Swapping residues in a nanobody against a Bacillus DUF2524 domain-containing protein

The target is a DUF2524 domain-containing protein from Bacillus, possibly one domain of it: MELVQERKDDLNKKVMDKVQQLQVKFTQERTVELNDEMKQAMEEKIILESFISEQEGTIPDVVLVTLKQKIRRLNSDIKVCEARLKAYK
The starting nanobody, numbered straight along the chain: QVQLVESGGGLVQTGGSLRLSCAASGRISDDYVFGWFRQAPGKEREFVSSIHWSFDITFYANSVKGRFTISRDNAKNTVYLQMNSLKAEDTAVYYCAAGNVGVVVFLSPRGYDYWGQGTQVTVSS

Predicted starting complex, target first:
């Protein structure tokens, strides 16, 4: 009875320690992914802003509207990434 | 509601180094981007570098990559610009700016709501 319970307690602790290790690893991996996603979205925004600036006055209105809509979606994506990263703190 | 004060400008010879500081006070949002801009006489204000206030995400103008390093110290509410291998073309008034990351236009002053007074950097031959 006592020896069997001690082995179950040891096993439970090992499982709980492993679960905690996996949770930490998952959080670290997800944080890296979210930072990369946010950086990529910021880089795409810079590319689109640079293109609009370089082509000043020559971009057809319908194309310009589409590019600005993409930038607005990138701004939203950045804010979502920020909110998710704040949740892991 | 954010106030920005630049410091660290001055006169330096080509090849020299300077470190600019931007001290922020007031309510600083976790989603702010801090940017350095510069303006030489007779020229438009141009982007130099930027950093996210909460994350290690930085951008640099091509003209300063490898020579300038932006950093932050959140405990001191300060952003830094380490300028190495300075050239005559780096001569300008340097401005610190801050704004919401979803609003700022990274390569332009547009969307940055808060600005410092500027600090003069002069690089002599």
């Amino acid at each position: 009875m006592e020896l069997v319970q001690e082995r179950k307690d040891d096993l439970n602790k090992k499982v709980m320690d492993k679960v905690q290790q996996l949770q930490v690893k998952f959080t670290q991996e997800r944080t890296v992914e979210l930072n990369d996603e946010m950086k990529q979205a910021m880089e795409e925004k810079i590319i689109l802003e640079s293109f609009i600036s370089e082509q000043e006055g020559t971009i057809p209105d319908v194309v310009l509207v589409t590019l600005k809509q993409k930038i607005r979606r990138l701004n939203s994506d950045i804010k979502v990434c920020e909110a998710r990263l704040k949740a892991y703190k | 509601q954010v106030q920005l004060v630049e410091s660290g400008g001055g006169l330096v010879q080509t090849g020299g180094s300077l470190r600019l500081s931007c001290a922020a006070s007031g309510r600083i949002s976790d989603d702010y981007v801090f940017g350095w801009f510069r303006q030489a006489p007779g020229k438009e204000r141009e982007f130099v570098s930027s950093i996210h206030w909460s994350f290690d995400i930085t951008f640099y103008a091509n003209s300063v990559k490898g020579r300038f390093t932006i950093s932050r110290d959140n405990a001191k509410n300060t952003v830094y610009l380490q300028m190495n291998s300075l050239k005559a073309e780096d001569t300008a008034v340097y401005y610190c700016a801050a704004g919401n990351v979803g609003v700022v236009v990274f390569l332009s002053p547009r969307g940055y709501d808060y600005w410092g007074q500027g600090t003069q950097v002069t690089v002599s031959s």
All structures and binding effects described here are computed, not measured, and any of them may be mistaken.

1. The first design combines Phe55Ile and Leu107Phe. In the parent sequence, Phe55 in CDR2 packs against the target's Met38, Glu82 and Leu85, while Leu107 in CDR3 rests on the target's Ile46. The predicted effect is negative, so the parent sequence stays as it is. The model finds no placement of this variant that it trusts, so there are no new contacts to read. Isoleucine offers less surface than phenylalanine at 55, which may contribute, but the paired swaps cannot be separated.

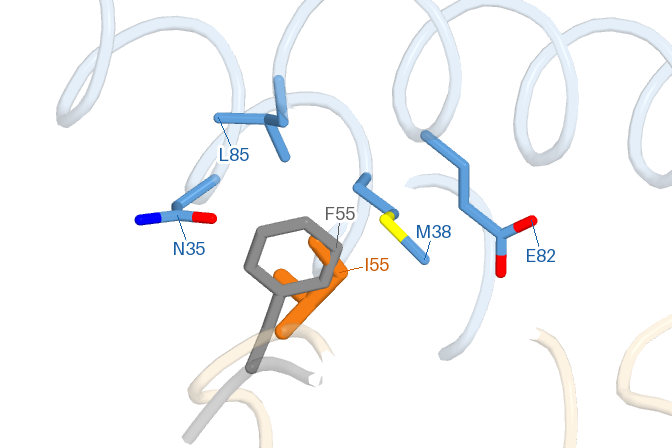
Phe55Ile beside target residues Asn35, Met38, Glu82 and Leu85, with the old side chain in gray, the new one in orange and the target in blue. These views use one predicted model apiece and draw its polar contacts as dashes; the text goes by what most predictions agree on, which may be fewer bonds.

2. Three swaps come together: Phe59Ile, Val104Ile and Leu107Phe. Phe59 in CDR2 packs on the target's Met42, Glu43 and Ile46; Val104 in CDR3 contributes a backbone hydrogen bond to Lys45; Leu107 touches Ile46. The predicted effect is strongly positive, and all three swaps are carried forward. Ile59 keeps only Ile46, Ile104 keeps the backbone bond, and Phe107 covers both Ile46 and Ser50. Phe55 also gains Asn35 and Met42, although Asp31 loses its salt bridge with Lys79 and His52 its hydrogen bond to Glu82. The broader hydrophobic contact probably outweighs those losses, but credit belongs to the set.

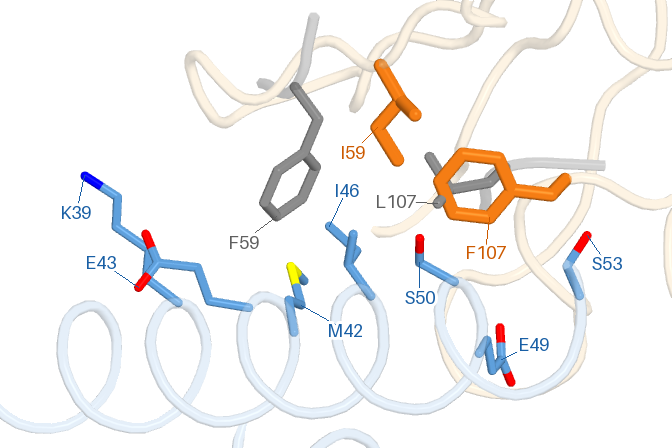
Leu107Phe and Phe59Ile near target residues Met42, Ile46, Glu49 and Ser50.

3. Next come Asn100Ser, Gly102Asn and Phe107Tyr, all in CDR3. Asn100 hydrogen-bonds to the target's Glu82, Gly102 makes only light contact around Asn75 and Ile78, and Phe107 packs on Ile46 and Ser50. This time the predicted effect is strongly negative, and the parent sequence is unchanged. Tyr107 holds the same two neighbors and Asn102 still makes only light contact, but Ser100 has no steady partner. Losing the bond to Glu82 is a plausible part of the cost, though three swaps are mixed here.

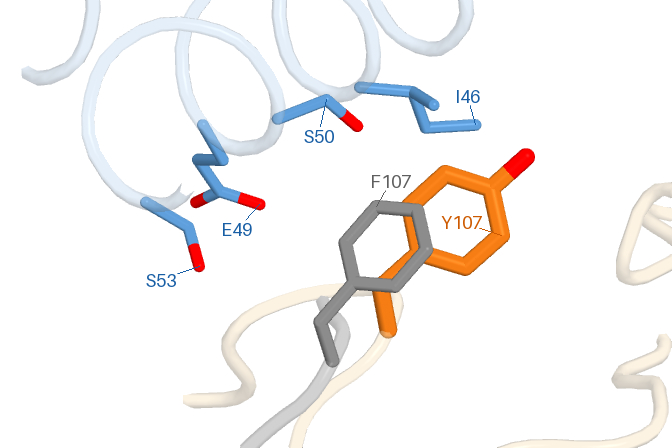
Phe107Tyr beside target residues Ile46, Glu49, Ser50 and Ser53.

4. This design pairs Ile104Leu with Phe107Asp. Ile104 supplies the backbone hydrogen bond to the target's Lys45, and Phe107 packs on Ile46 and Ser50. The predicted effect is strongly negative; neither swap is kept. No reliable pose emerges. A small, charged aspartate is a poor replacement for an aromatic ring against Ile46, which may matter most, but the leucine is not tested separately.

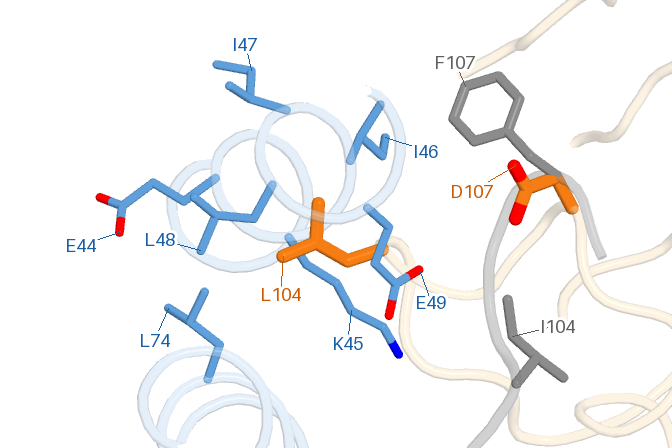
Ile104Leu and Phe107Asp, laid onto the parent pose, near target residues Lys45, Ile46 and Glu49.

5. A single swap, Phe55Asn, tests CDR2 directly. Phe55 now packs on the target's Asn35, Met38, Lys39 and Met42. For this change alone, the predicted effect is strongly negative, and Phe55 remains. The model cannot settle the variant on the target. The likely reason is that asparagine, smaller and polar, cannot replace the ring's hydrophobic contact with the two methionines.

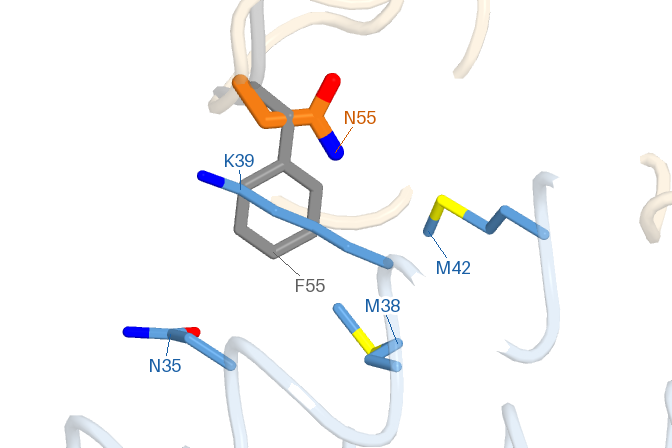
Phe55Asn, laid onto the parent pose, among target residues Asn35, Met38, Lys39 and Met42.

6. Asp31Thr in CDR1 joins Phe55Asp in CDR2. Asp31 packs against the target's Glu82 despite their like charges, and Phe55 spans Asn35, Met38, Lys39 and Met42. Again the predicted effect is strongly negative, and the parent sequence stands. With no dependable pose, the contacts of Thr31 and Asp55 are unknown. Aspartate at 55 probably fails for the same reason as asparagine: it is small and polar where a large hydrophobic ring sat. Threonine's share is unclear.

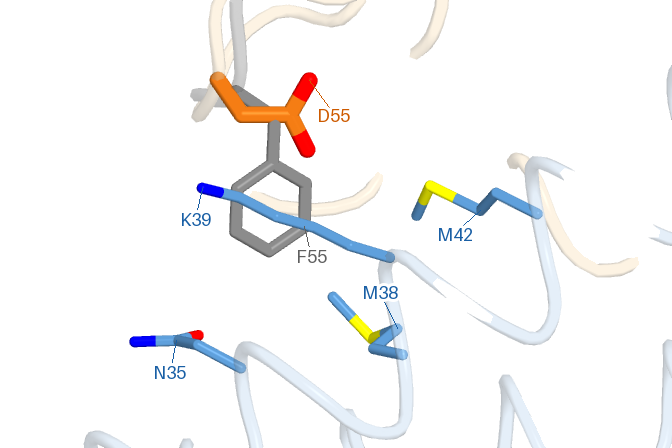
Phe55Asp, laid onto the parent pose, among target residues Asn35, Met38, Lys39 and Met42.

7. Gly102Val and Ile104Val both fall in CDR3. Gly102 only grazes the target near Lys45, Asn75, Ile78, Lys79 and Glu82, while Ile104 makes its backbone bond to Lys45. The predicted effect is negative, though not drastically so, and both swaps are dropped. Val102 actually gains a backbone hydrogen bond to Asn75 and packs on Asn75 and Ile78; Val104 preserves the bond to Lys45. The listed contacts therefore do not explain the result.

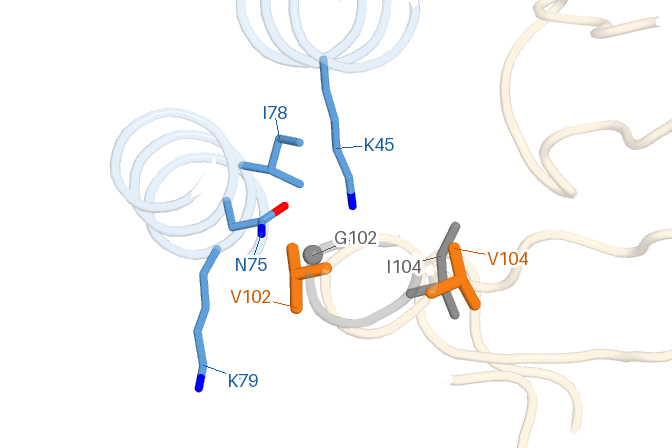
Gly102Val and Ile104Val beside target residues Lys45, Asn75, Ile78 and Lys79.

8. Here Phe55Glu is combined with Phe107Leu. Phe55 packs on the target's Asn35, Met38, Lys39 and Met42, and Phe107 on Ile46 and Ser50. The predicted effect is strongly negative, leaving both phenylalanines in place. The variant has no trustworthy pose. Two aromatic rings disappear at once, and the charged glutamate seems especially ill suited to the methionines, but the design cannot divide the blame.

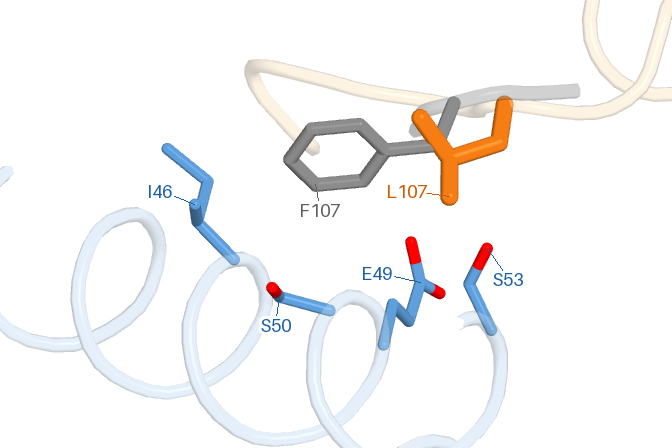
Phe107Leu, laid onto the parent pose, near target residues Ile46, Glu49, Ser50 and Ser53.

9. Asn100Arg and Phe106Lys change two CDR3 positions. Asn100 hydrogen-bonds to the target's Glu82; Phe106 packs on Lys45 and Ile46 and makes a backbone hydrogen bond to Glu49. The outcome is a strongly negative predicted effect, and the parent sequence is retained. No confident arrangement is found. Lysine's charged chain is a doubtful substitute for a ring against Ile46, while Arg100 cannot be judged from this pair.

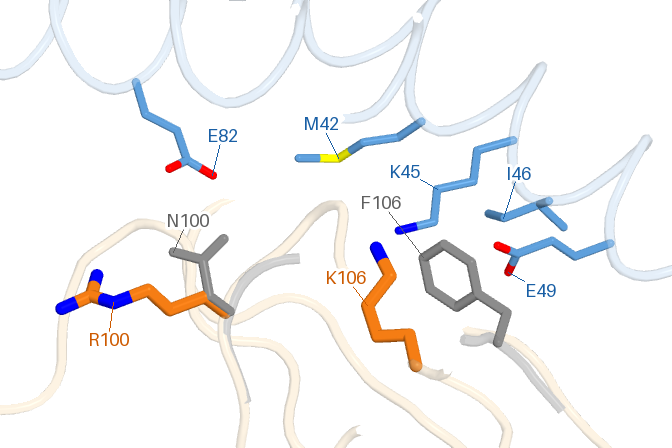
Phe106Lys and Asn100Arg, laid onto the parent pose, near target residues Lys45, Ile46, Glu49 and Glu82.

10. Phe106Leu is tried alone. The phenylalanine packs on the target's Lys45 and Ile46, with its backbone bonded to Glu49. Even for this hydrophobic replacement, the predicted effect is strongly negative, and Phe106 stays. The model offers no firm pose. Since leucine is also hydrophobic, the size and aromatic character of phenylalanine probably matter here.

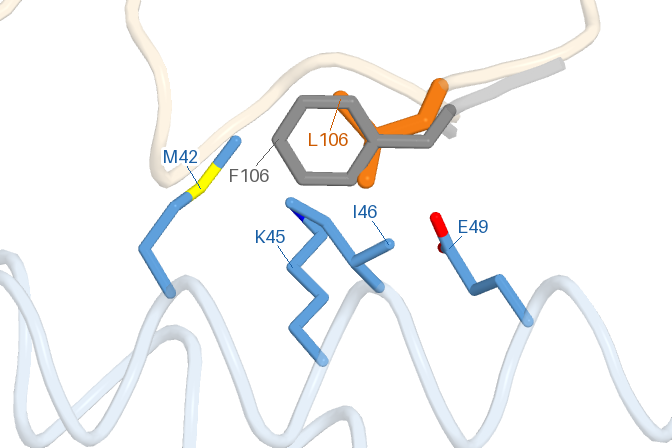
Phe106Leu beside target residues Met42, Lys45, Ile46 and Glu49.

11. Ile59Phe, another lone swap, restores the starting residue in CDR2. Ile59 packs on the target's Ile46. The predicted effect is strongly negative, so isoleucine remains. The pose is lost, leaving no contacts to compare. The larger ring may be too bulky in the present interface, but this is only a guess. The test does indicate that Ile59 matters to the parent sequence.

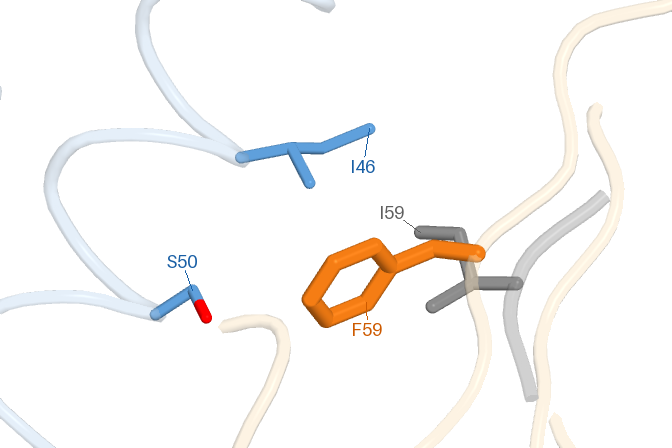
Ile59Phe near target residues Ile46 and Ser50.

12. Asp31Asn in CDR1 is paired with Asn100Arg in CDR3. Asp31 packs on the target's Glu82 with an unfavorable like charge, and Asn100 hydrogen-bonds to that same glutamate. The predicted effect is positive, and both swaps join the parent sequence. Asn31 still packs on Glu82, now without a negative charge, while Arg100 forms a salt bridge with it despite sitting near the target's Lys86. Better charge matching around Glu82 is the likely reason, shared between the two swaps. Elsewhere, Phe107 gains contact with Glu49, and Val101 with Ile78.

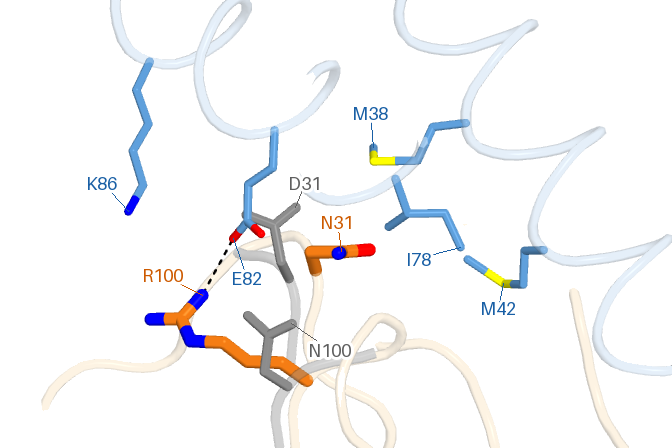
Asp31Asn and Asn100Arg around target residues Met38, Ile78, Glu82 and Lys86.

13. The next pair is Asp30His in CDR1 and Phe107Val in CDR3. Asp30 has a salt bridge with the target's Lys89, and Phe107 packs on Glu49 and Ser50. The predicted effect is strongly negative; the parent sequence does not change. His30 turns to Met38, Val107 makes only faint contact with Glu49, Ser50 and Ser53, and Arg100 loses its salt bridge with Glu82. Valine is probably too small to fill phenylalanine's place, although the histidine may also contribute.

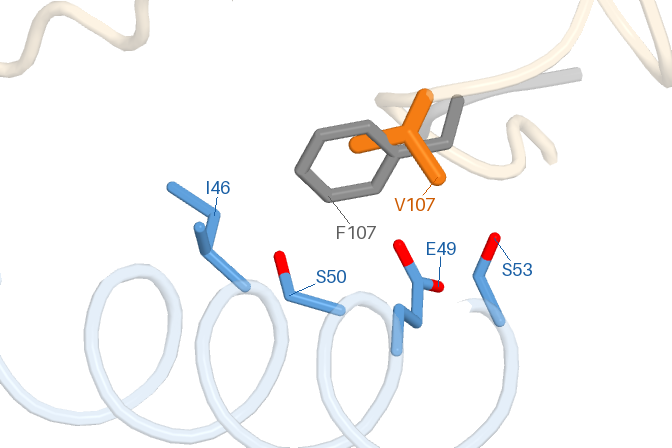
Phe107Val beside target residues Ile46, Glu49, Ser50 and Ser53.

14. His52Phe is a single CDR2 swap. His52 packs on the target's Met42. The predicted effect is strongly negative, and histidine is kept. No stable pose is available to show what Phe52 would touch. Both side chains are aromatic, so the loss may reflect phenylalanine's greater bulk or lack of polarity; the contacts cannot decide.

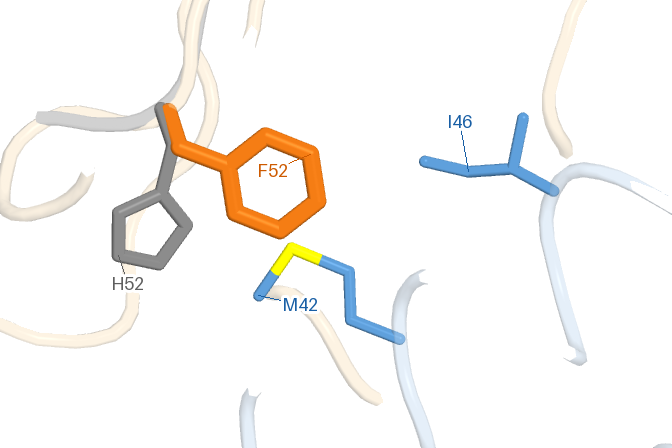
His52Phe, laid onto the parent pose, near target residues Met42 and Ile46.

15. Val103Asp alters CDR3 alone. Val103 has only passing contact with the target's Lys45 and Lys79. The predicted effect is positive, and Asp103 enters the parent sequence. It forms a salt bridge with Lys79, while Ser29 loses a hydrogen bond to Glu82. Placing a negative charge beside a positively charged target residue is the likely benefit.

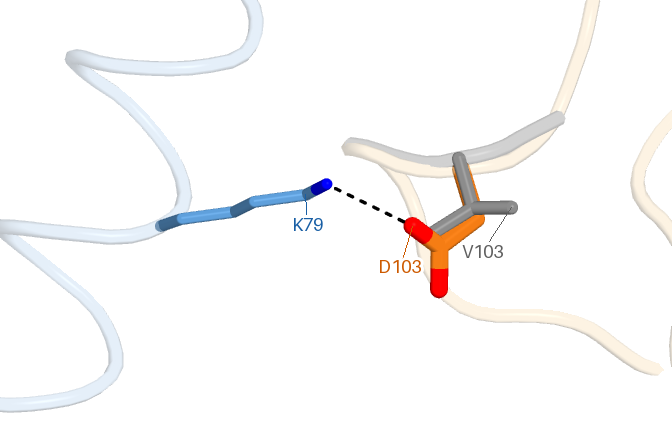
Val103Asp beside target residue Lys79.

16. Ile57Thr in CDR2 accompanies Arg100Lys in CDR3. Ile57 packs on the target's Lys39 and Met42; Arg100 holds a salt bridge with Glu82. The predicted effect is neutral, and the parent sequence keeps its original pair. Thr57 retains Met42 but not Lys39, and Lys100 maintains the salt bridge while lying near Lys86. Preserving the opposite charge at 100 may help explain the tolerance.

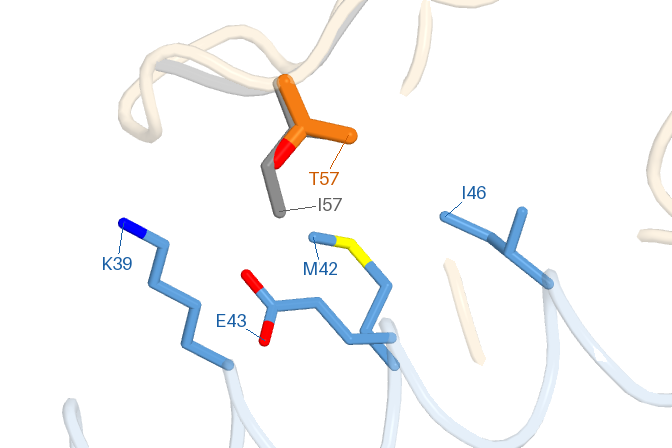
Ile57Thr near target residues Lys39, Met42, Glu43 and Ile46.

17. Three swaps follow: Asn31Asp, Gly102Arg and Phe106Ser. Asn31 packs on the target's Met38 and Glu82, Gly102 makes light contact near Asn75, and Phe106 packs on Met42, Lys45, Ile46 and Glu49. The predicted effect is strongly negative, and none is adopted. Arg102 gains a salt bridge with Glu82 and a backbone bond to Asn75, and Ser106 still bonds to Glu49. But Asp31 again faces Glu82 with like charge, and Asp103 loses Lys79. Serine's loss of hydrophobic surface is a likely contributor, not a proven sole cause.

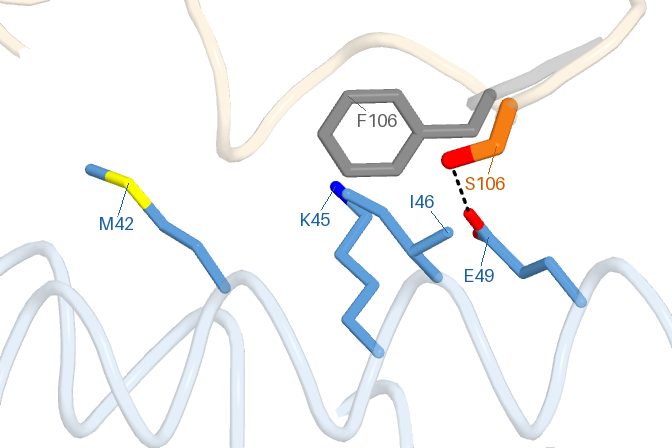
Phe106Ser among target residues Met42, Lys45, Ile46 and Glu49.

18. Ile59Pro, Gly102Gln and Val105Leu are combined. Ile59 packs on the target's Ile46, Gly102 lightly meets Lys45, Asn75, Ile78 and Lys79, and Val105 grazes Glu49. The predicted effect is negative, and the parent sequence remains. Pro59 keeps Ile46, Leu105 adds little, and Gln102 gains hydrogen bonds to Asn75 and Glu82. Yet Asp103 loses its salt bridge with Lys79, and Val101 its contact with Ile78. Those losses may outweigh the gains, but the responsible swap is unknown.

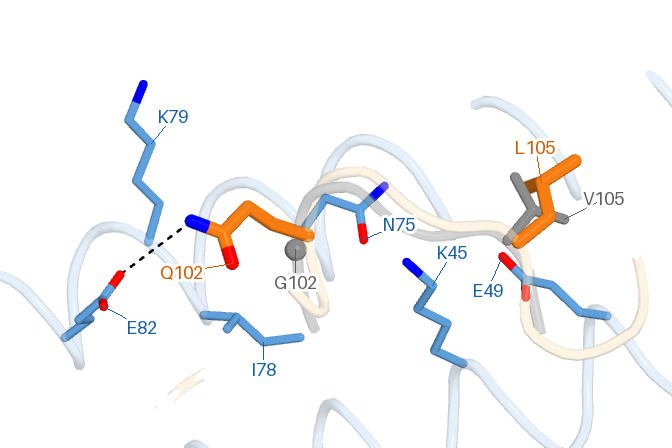
Gly102Gln and Val105Leu near target residues Lys45, Glu49, Asn75 and Glu82.

The overall best is design 15, with a strongly positive predicted effect relative to the starting nanobody. It carries Asp31Asn, Phe59Ile, Asn100Arg, Val103Asp, Val104Ile and Leu107Phe: QVQLVESGGGLVQTGGSLRLSCAASGRISDNYVFGWFRQAPGKEREFVSSIHWSFDITIYANSVKGRFTISRDNAKNTVYLQMNSLKAEDTAVYYCAAGRVGDIVFFSPRGYDYWGQGTQVTVSS

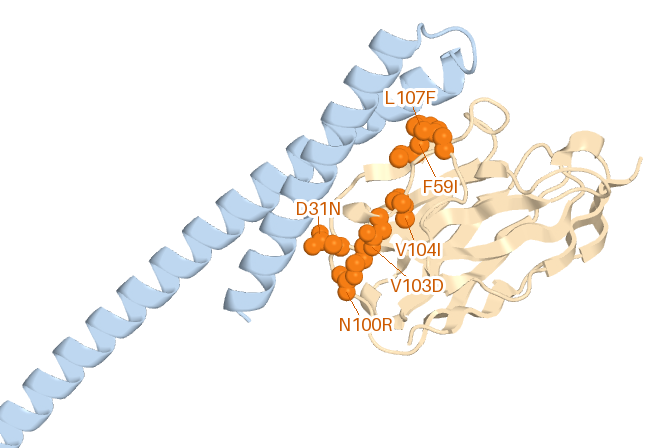
The whole complex, with the target in pale blue, the nanobody in pale orange and the side chains that differ from the start as orange spheres.

What this target wants from a binder

The predictions favor hydrophobic contact along the target's Met38, Met42 and Ile46, framed by well-matched charges. Phe55 and Phe106 appear central: asparagine at 55 and leucine at 106 each cost heavily alone, and the other replacements appear only in losing designs. Phenylalanine also looks best at 107, though every test there is combined with other swaps. Position 59 favors isoleucine over phenylalanine; proline remains unresolved. Histidine is preferred to phenylalanine at 52, while 57 may tolerate threonine.

Around the target's Glu82, a positive side chain at 100 and a neutral asparagine at 31 are favored, although their benefits were not separated. Aspartate at 103 has clearer support, as it was tested alone and pairs with Lys79. At 104, the backbone bond to Lys45 survives with valine or isoleucine, so the side chain's own value is uncertain.

The predictions advise against polar or charged replacements at 55 and 106, and against shrinking 107. They also favor leaving Gly102 alone: every replacement sits in a losing design, even when it adds contacts, though always alongside other swaps. New contacts are worth little if they disturb those already holding the interface.